A nanobody against a bacterial DUF4160 domain-containing protein

The target, a bacterial DUF4160 domain-containing protein, has this sequence: MPTVMRIHGYRFFFYSNEGSEPPHVHVEHAGMIAKFWLAPVESAGRSAFDARRIRLLETIVARHEFLILEAWHEHSDR

The starting binder is this nanobody: QVQLVESGGRLVQTGGSLRLSCAASGDISGLYMVGWFRQAPGKEREFVAAIKWSTGITYYADSVAGRFTISRDNAKNTVALQMNSLKPEDTAIYYCAAVSLTPRGGVYFYWGQGTQVTVSS

The site is a helical stretch of the target from A62 to E74, where exposed F66, L67 and L69 lie among charged residues, together with loop residues P22, P23 and A39 to V41. The binder meets it with all three CDR loops and part of its framework. Numbering runs sequentially along each chain, not by an antibody scheme. Every structure and binding effect here is computed, not measured.

The first step is F109R, in the binder's CDR3, where phenylalanine lies against target F66, L69, E70 and H73. All told, the F109R variant is predicted to bind much more weakly, and the starting design remains the running best. No reliable pose emerges. Losing the ring may be costly in this setting, but there are no contacts to confirm it.

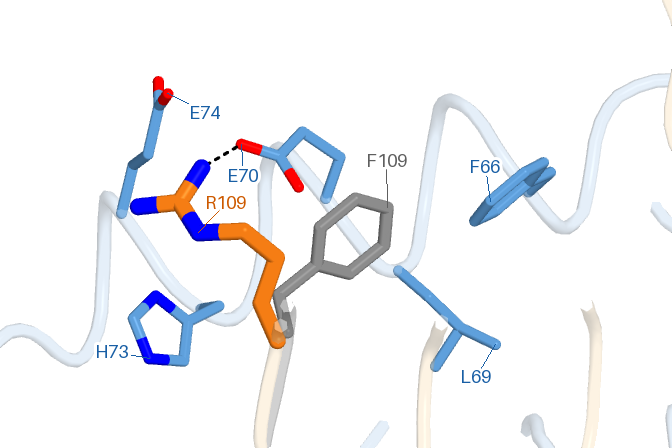
F109R beside target F66, L69, E70, H73 and E74, with the old side chain gray, the new one orange and the target's residues blue. These views use one predicted model apiece and draw its polar contacts as dashes; the description keeps to bonds found in a majority of the models.

Next is G35M, in CDR1, where glycine only grazes target F66. In terms of predicted binding, G35M is a large step backward and is dropped. Methionine packs against F66, as binder W111 now does, but binder M33 loses target E65 and F66, and binder Y32 loses L69. The added bulk probably displaces its neighbors.

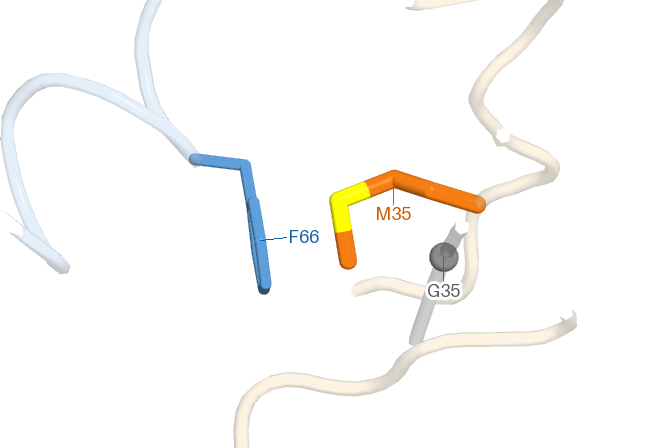
G35M beside target F66.

L101R replaces a CDR3 leucine that rests on target A39. On this prediction, L101R would make binding stronger, and the variant becomes the running best. Arginine keeps the packing and adds a hydrogen bond to the A39 backbone. Binder Y32 gains contact with target P40, while binder Y60 loses a backbone hydrogen bond to target R63. A long side chain with a hydrogen-bond donor at its tip seems to suit this loop, whose backbone offers a partner.

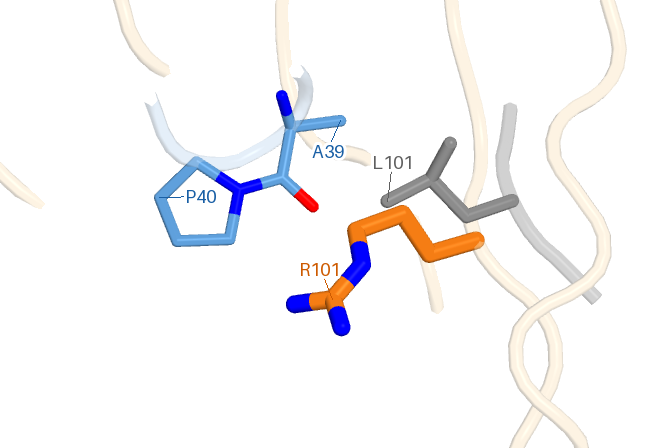
L101R beside target A39 and P40.

V107T changes a CDR3 valine that sits against target P23. If you make V107T in this binder, predicted binding goes up, so it joins L101R in the running best. Threonine still packs on P23 and also hydrogen-bonds to target H73. It has nearly the shape of valine, with a hydroxyl in place of a methyl, which likely lets it add a polar contact without disturbing the fit.

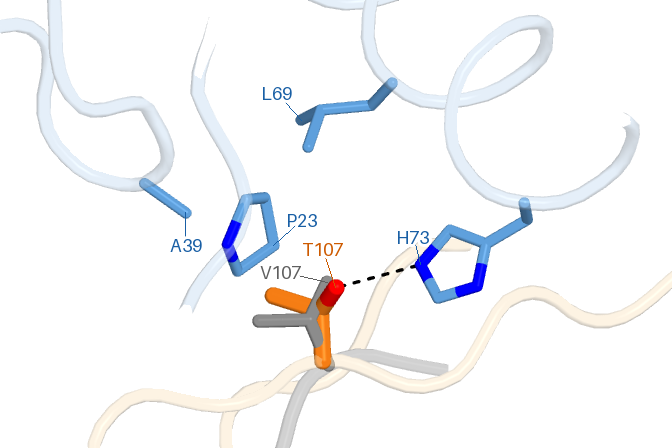
V107T beside target P23, A39, L69 and H73.

Y108L alters the next CDR3 residue, a tyrosine that just brushes target H73. Relative to the running best, Y108L makes the modelled interaction neither stronger nor weaker, and it is not kept. Leucine has no lasting contact with the target, which suggests the ring contributes little.

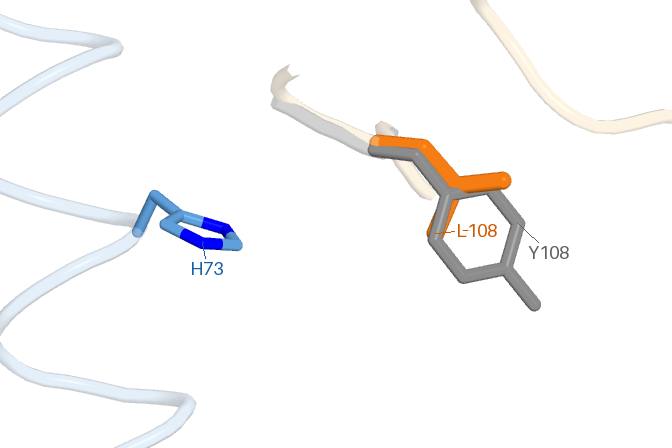
Y108L beside target H73.

G35S returns to the CDR1 glycine at the fringe of target F66. Within the binder, the G35S change sharply decreases predicted affinity and is discarded. Serine itself hardly meets F66, but the contacts around it shift. Binder F47 and A50 lose F66 and binder F37 loses target E70, while binder W111 gains F66 and binder D62 forms a salt bridge with target R63. Even a small side chain appears to upset the way F66 nests against the binder.

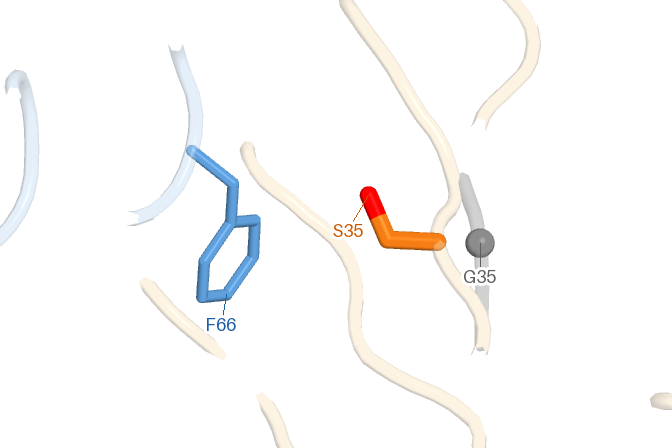
G35S beside target F66, with the old binder laid onto the new pose.

V34S changes the adjacent CDR1 valine, which has only glancing contact with target F66. All told, the V34S variant is predicted to bind no differently, and valine stays. Serine is just as marginal to F66, so this side chain probably has little part in recognition.

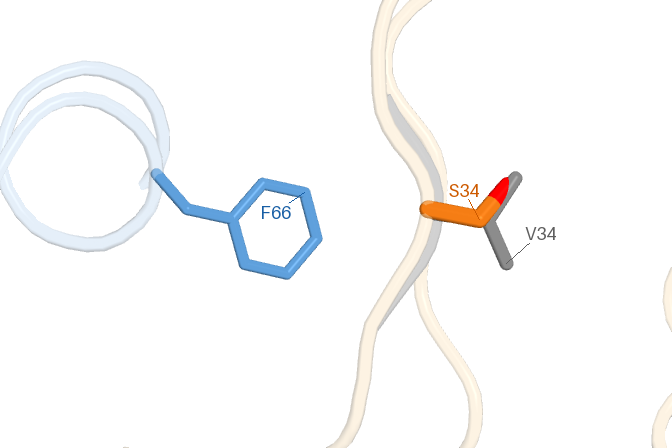
V34S beside target F66.

F109R now comes up again, this time alongside R101 and T107, with the phenylalanine still against target F66, L69, E70 and H73. In terms of predicted binding, F109R is neither a gain nor a loss, and it is not adopted. Arginine gives up F66 and L69, packs on H73 and forms salt bridges with target E70 and D77. Charge pairing plausibly makes up for the lost nonpolar contact. The earlier changes may help hold CDR3 in place for this trade, though the contacts do not establish why the same change fares so differently in the starting design.

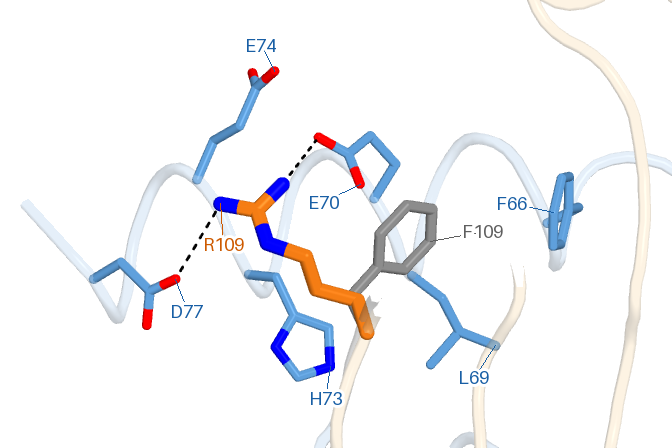
F109R beside target F66, L69, E70, H73, E74 and D77.

T107P replaces the CDR3 threonine that packs on target P23 and hydrogen-bonds to H73. On this prediction, T107P would make binding weaker, so threonine is retained. Proline keeps the P23 contact but has neither a hydroxyl nor a backbone NH, and the hydrogen bond disappears. Together with the valine result, this points to the bond with H73 as threonine's advantage.

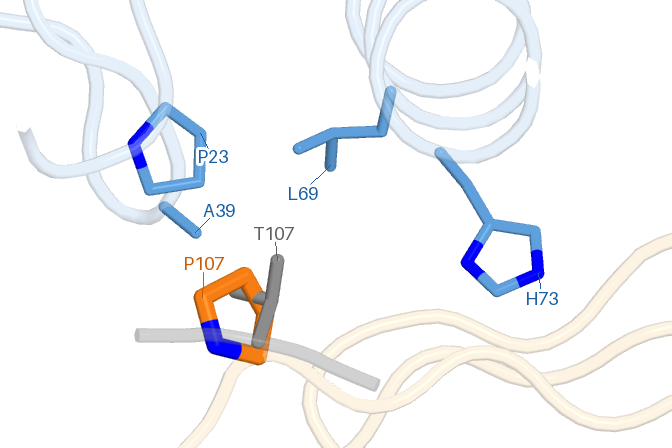
T107P beside target P23, A39, L69 and H73.

M33A shortens a CDR1 methionine that lies across target E65 and F66. If you make M33A in this binder, predicted binding goes down, and the change is set aside. Alanine still touches F66 but no longer reaches E65. Methionine's length probably serves to cover both neighbors on the helix.

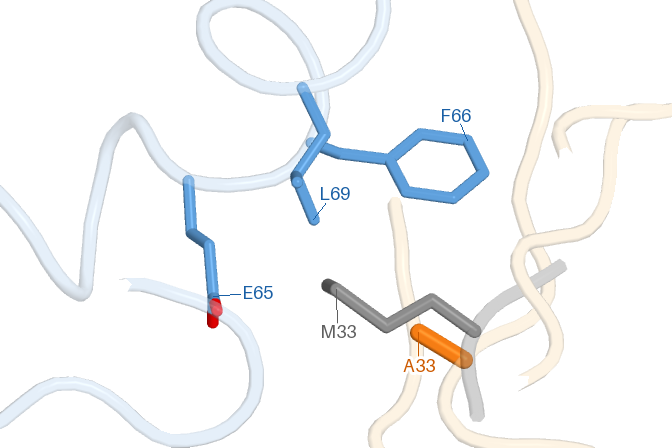
M33A beside target E65, F66 and L69.

Y32L changes a CDR1 tyrosine that packs against target A39, P40, E65 and L69 and hydrogen-bonds to E65. Relative to the running best, Y32L makes the modelled interaction far weaker, and tyrosine stays. Leucine is left with only a faint touch on A39. It seems too short to span the target's loop and helix as the ring does.

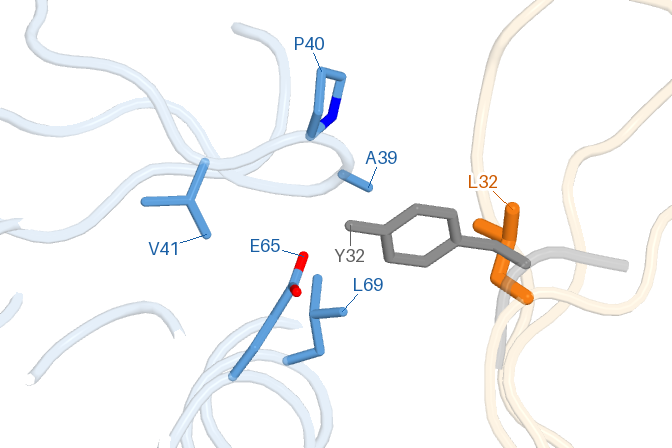
Y32L beside target A39, P40, V41, E65 and L69.

Y32F removes only the hydroxyl from that tyrosine, with its packing on target loop and helix and its bond to E65. Within the binder, the Y32F change decreases predicted affinity and is not kept. Phenylalanine holds on to A39, E65 and L69 but loses P40 and the hydrogen bond. The setback is smaller than with leucine, suggesting that ring and hydroxyl each contribute.

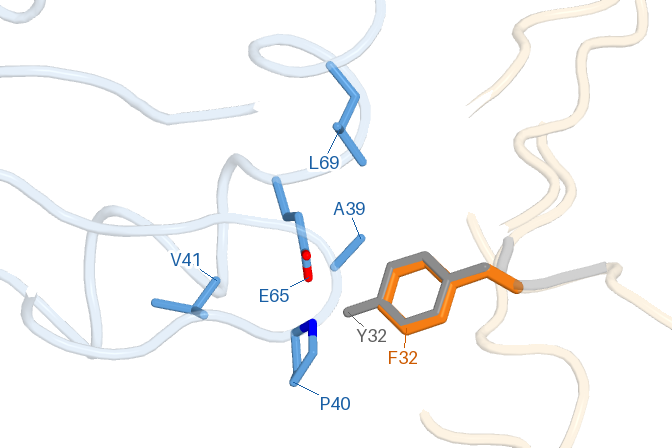
Y32F beside target A39, P40, V41, E65 and L69.

Y108N revisits the CDR3 tyrosine at the margin of target H73. All told, the Y108N variant is expected to bind about as well as the running best, which stands. Asparagine makes no persistent target contact, and a salt bridge appears elsewhere, between binder D62 and target R63. With nonpolar and polar replacements both tolerated, position 108 looks peripheral.

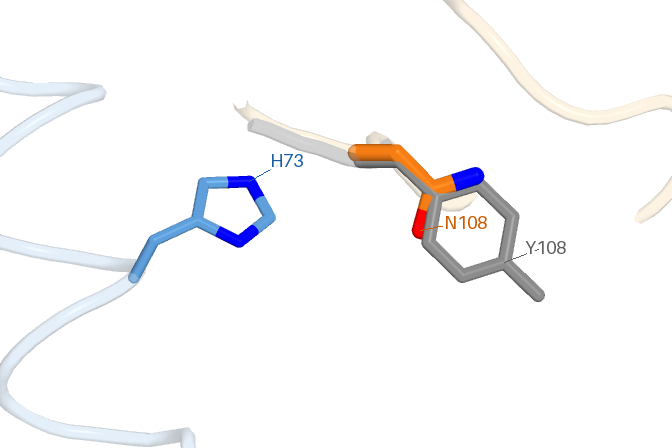
Y108N beside target H73.

G35L puts leucine in place of the CDR1 glycine that skims target F66. In terms of predicted binding, G35L is a long step backward, and glycine remains. The complex has no dependable pose to inspect. Since methionine and serine also fare badly, the simplest inference is that this spot has no room for a side chain.

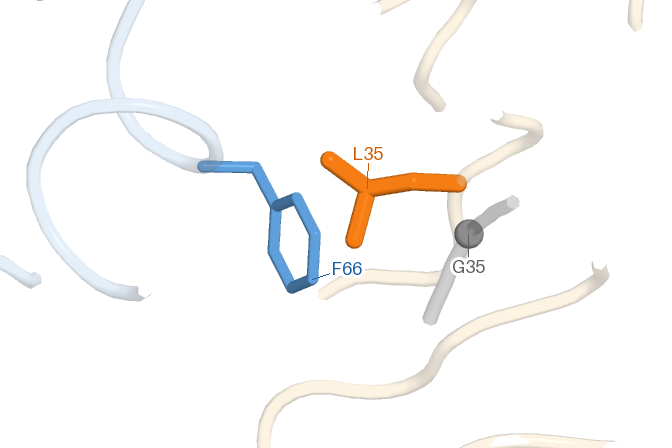
G35L beside target F66.

F109H exchanges the CDR3 ring lying on target F66, L69, E70 and H73 for a smaller, more polar one. On this prediction, F109H would make binding weaker, and it is passed over. Histidine keeps only L69 and H73, and binder T107 loses its hydrogen bond to H73. Histidine apparently surrenders packing without the salt bridges that arginine can offer in this background.

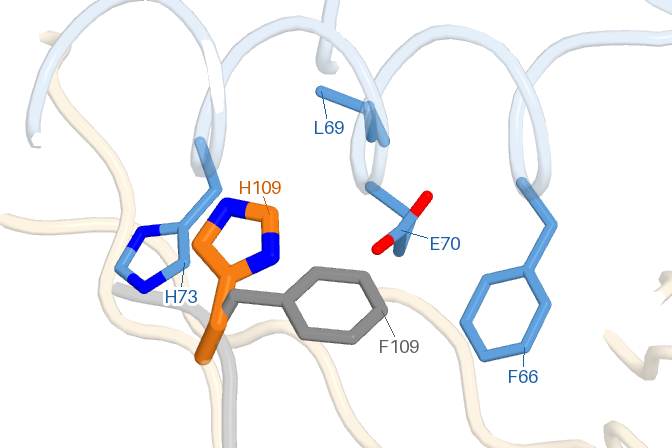
F109H beside target F66, L69, E70 and H73.

R101P replaces the CDR3 arginine that packs on target A39 and bonds to its backbone. If you make R101P in this binder, predicted binding goes down, so arginine stays. Proline has no steady hold on the target, and the bond from binder T107 to target H73 is lost too. Proline lacks arginine's reach and donor groups, and its rigidity may also reshape CDR3.

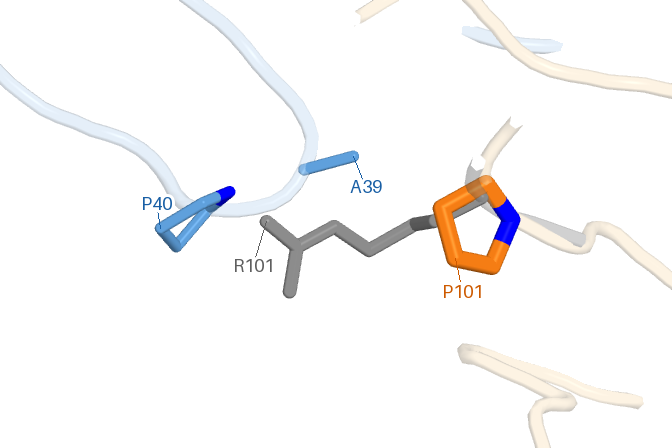
R101P beside target A39 and P40.

Y59H changes a CDR2 tyrosine that rests on target A62 and R63. Relative to the running best, Y59H leaves the modelled interaction about as strong, and it is not carried forward. Histidine loses A62, still packs on R63 and adds a hydrogen bond to the R63 backbone. The gain and the loss seem to cancel.

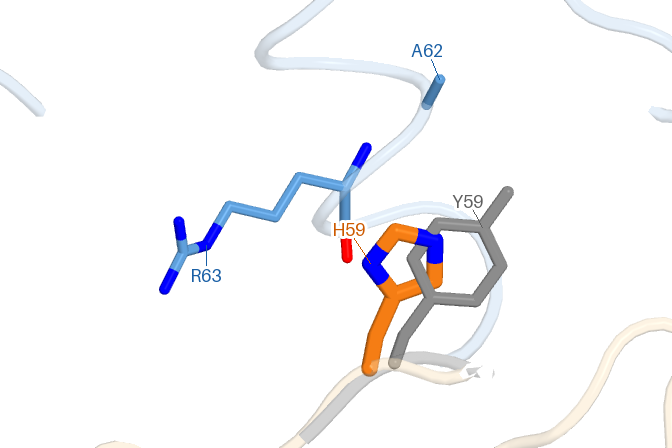
Y59H beside target A62 and R63.

F109Y adds a hydroxyl to the CDR3 phenylalanine that covers target F66, L69, E70 and H73. Within the binder, the F109Y change decreases predicted affinity, and phenylalanine stays. Tyrosine keeps all that packing and hydrogen-bonds to the F66 backbone, while binder D62 pairs with target R63. These contacts do not explain the decline, though burying a hydroxyl may cost more than its bond repays.

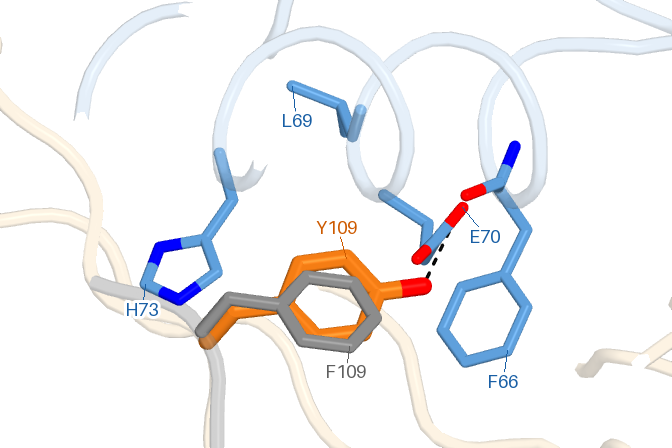
F109Y beside target F66, L69, E70 and H73.

The best design overall carries L101R and V107T. It is predicted to bind far better than the start, with moderate confidence in the modelled interface.

Its sequence is: QVQLVESGGRLVQTGGSLRLSCAASGDISGLYMVGWFRQAPGKEREFVAAIKWSTGITYYADSVAGRFTISRDNAKNTVALQMNSLKPEDTAIYYCAAVSRTPRGGTYFYWGQGTQVTVSS

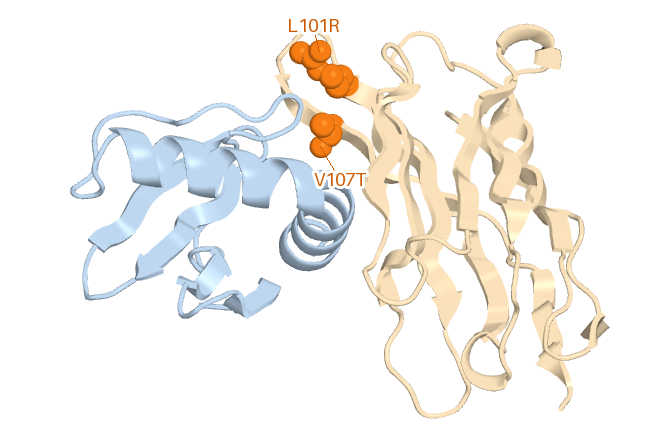
The whole final complex, with the target pale blue, the binder pale orange and the side chains that differ from the start as orange spheres.

For this target, the predictions favor a close, nonpolar fit around its F66, supplied by binder M33, F37, F47, A50, A97, V99 and F109, with glycine at 35 leaving room. Position 33 does better with methionine's reach than with alanine. Position 109 suits phenylalanine, which arginine matches only in the improved background. Around this core, the predictions favor side chains that both pack and hydrogen-bond: tyrosine at 32 for target E65 and the nearby loop, arginine at 101 for the A39 backbone, and threonine at 107 for P23 and H73. Binder R45 pairs with target E70 and E74, and binder K52 with E65, although neither is varied here.

Binder positions 34, 59 and 108 tolerate the replacements tried. The changes to avoid, on these predictions, are a side chain at 35, loss of the ring or hydroxyl at 32, shortening at 33, proline at 101 or 107, and histidine or tyrosine at 109.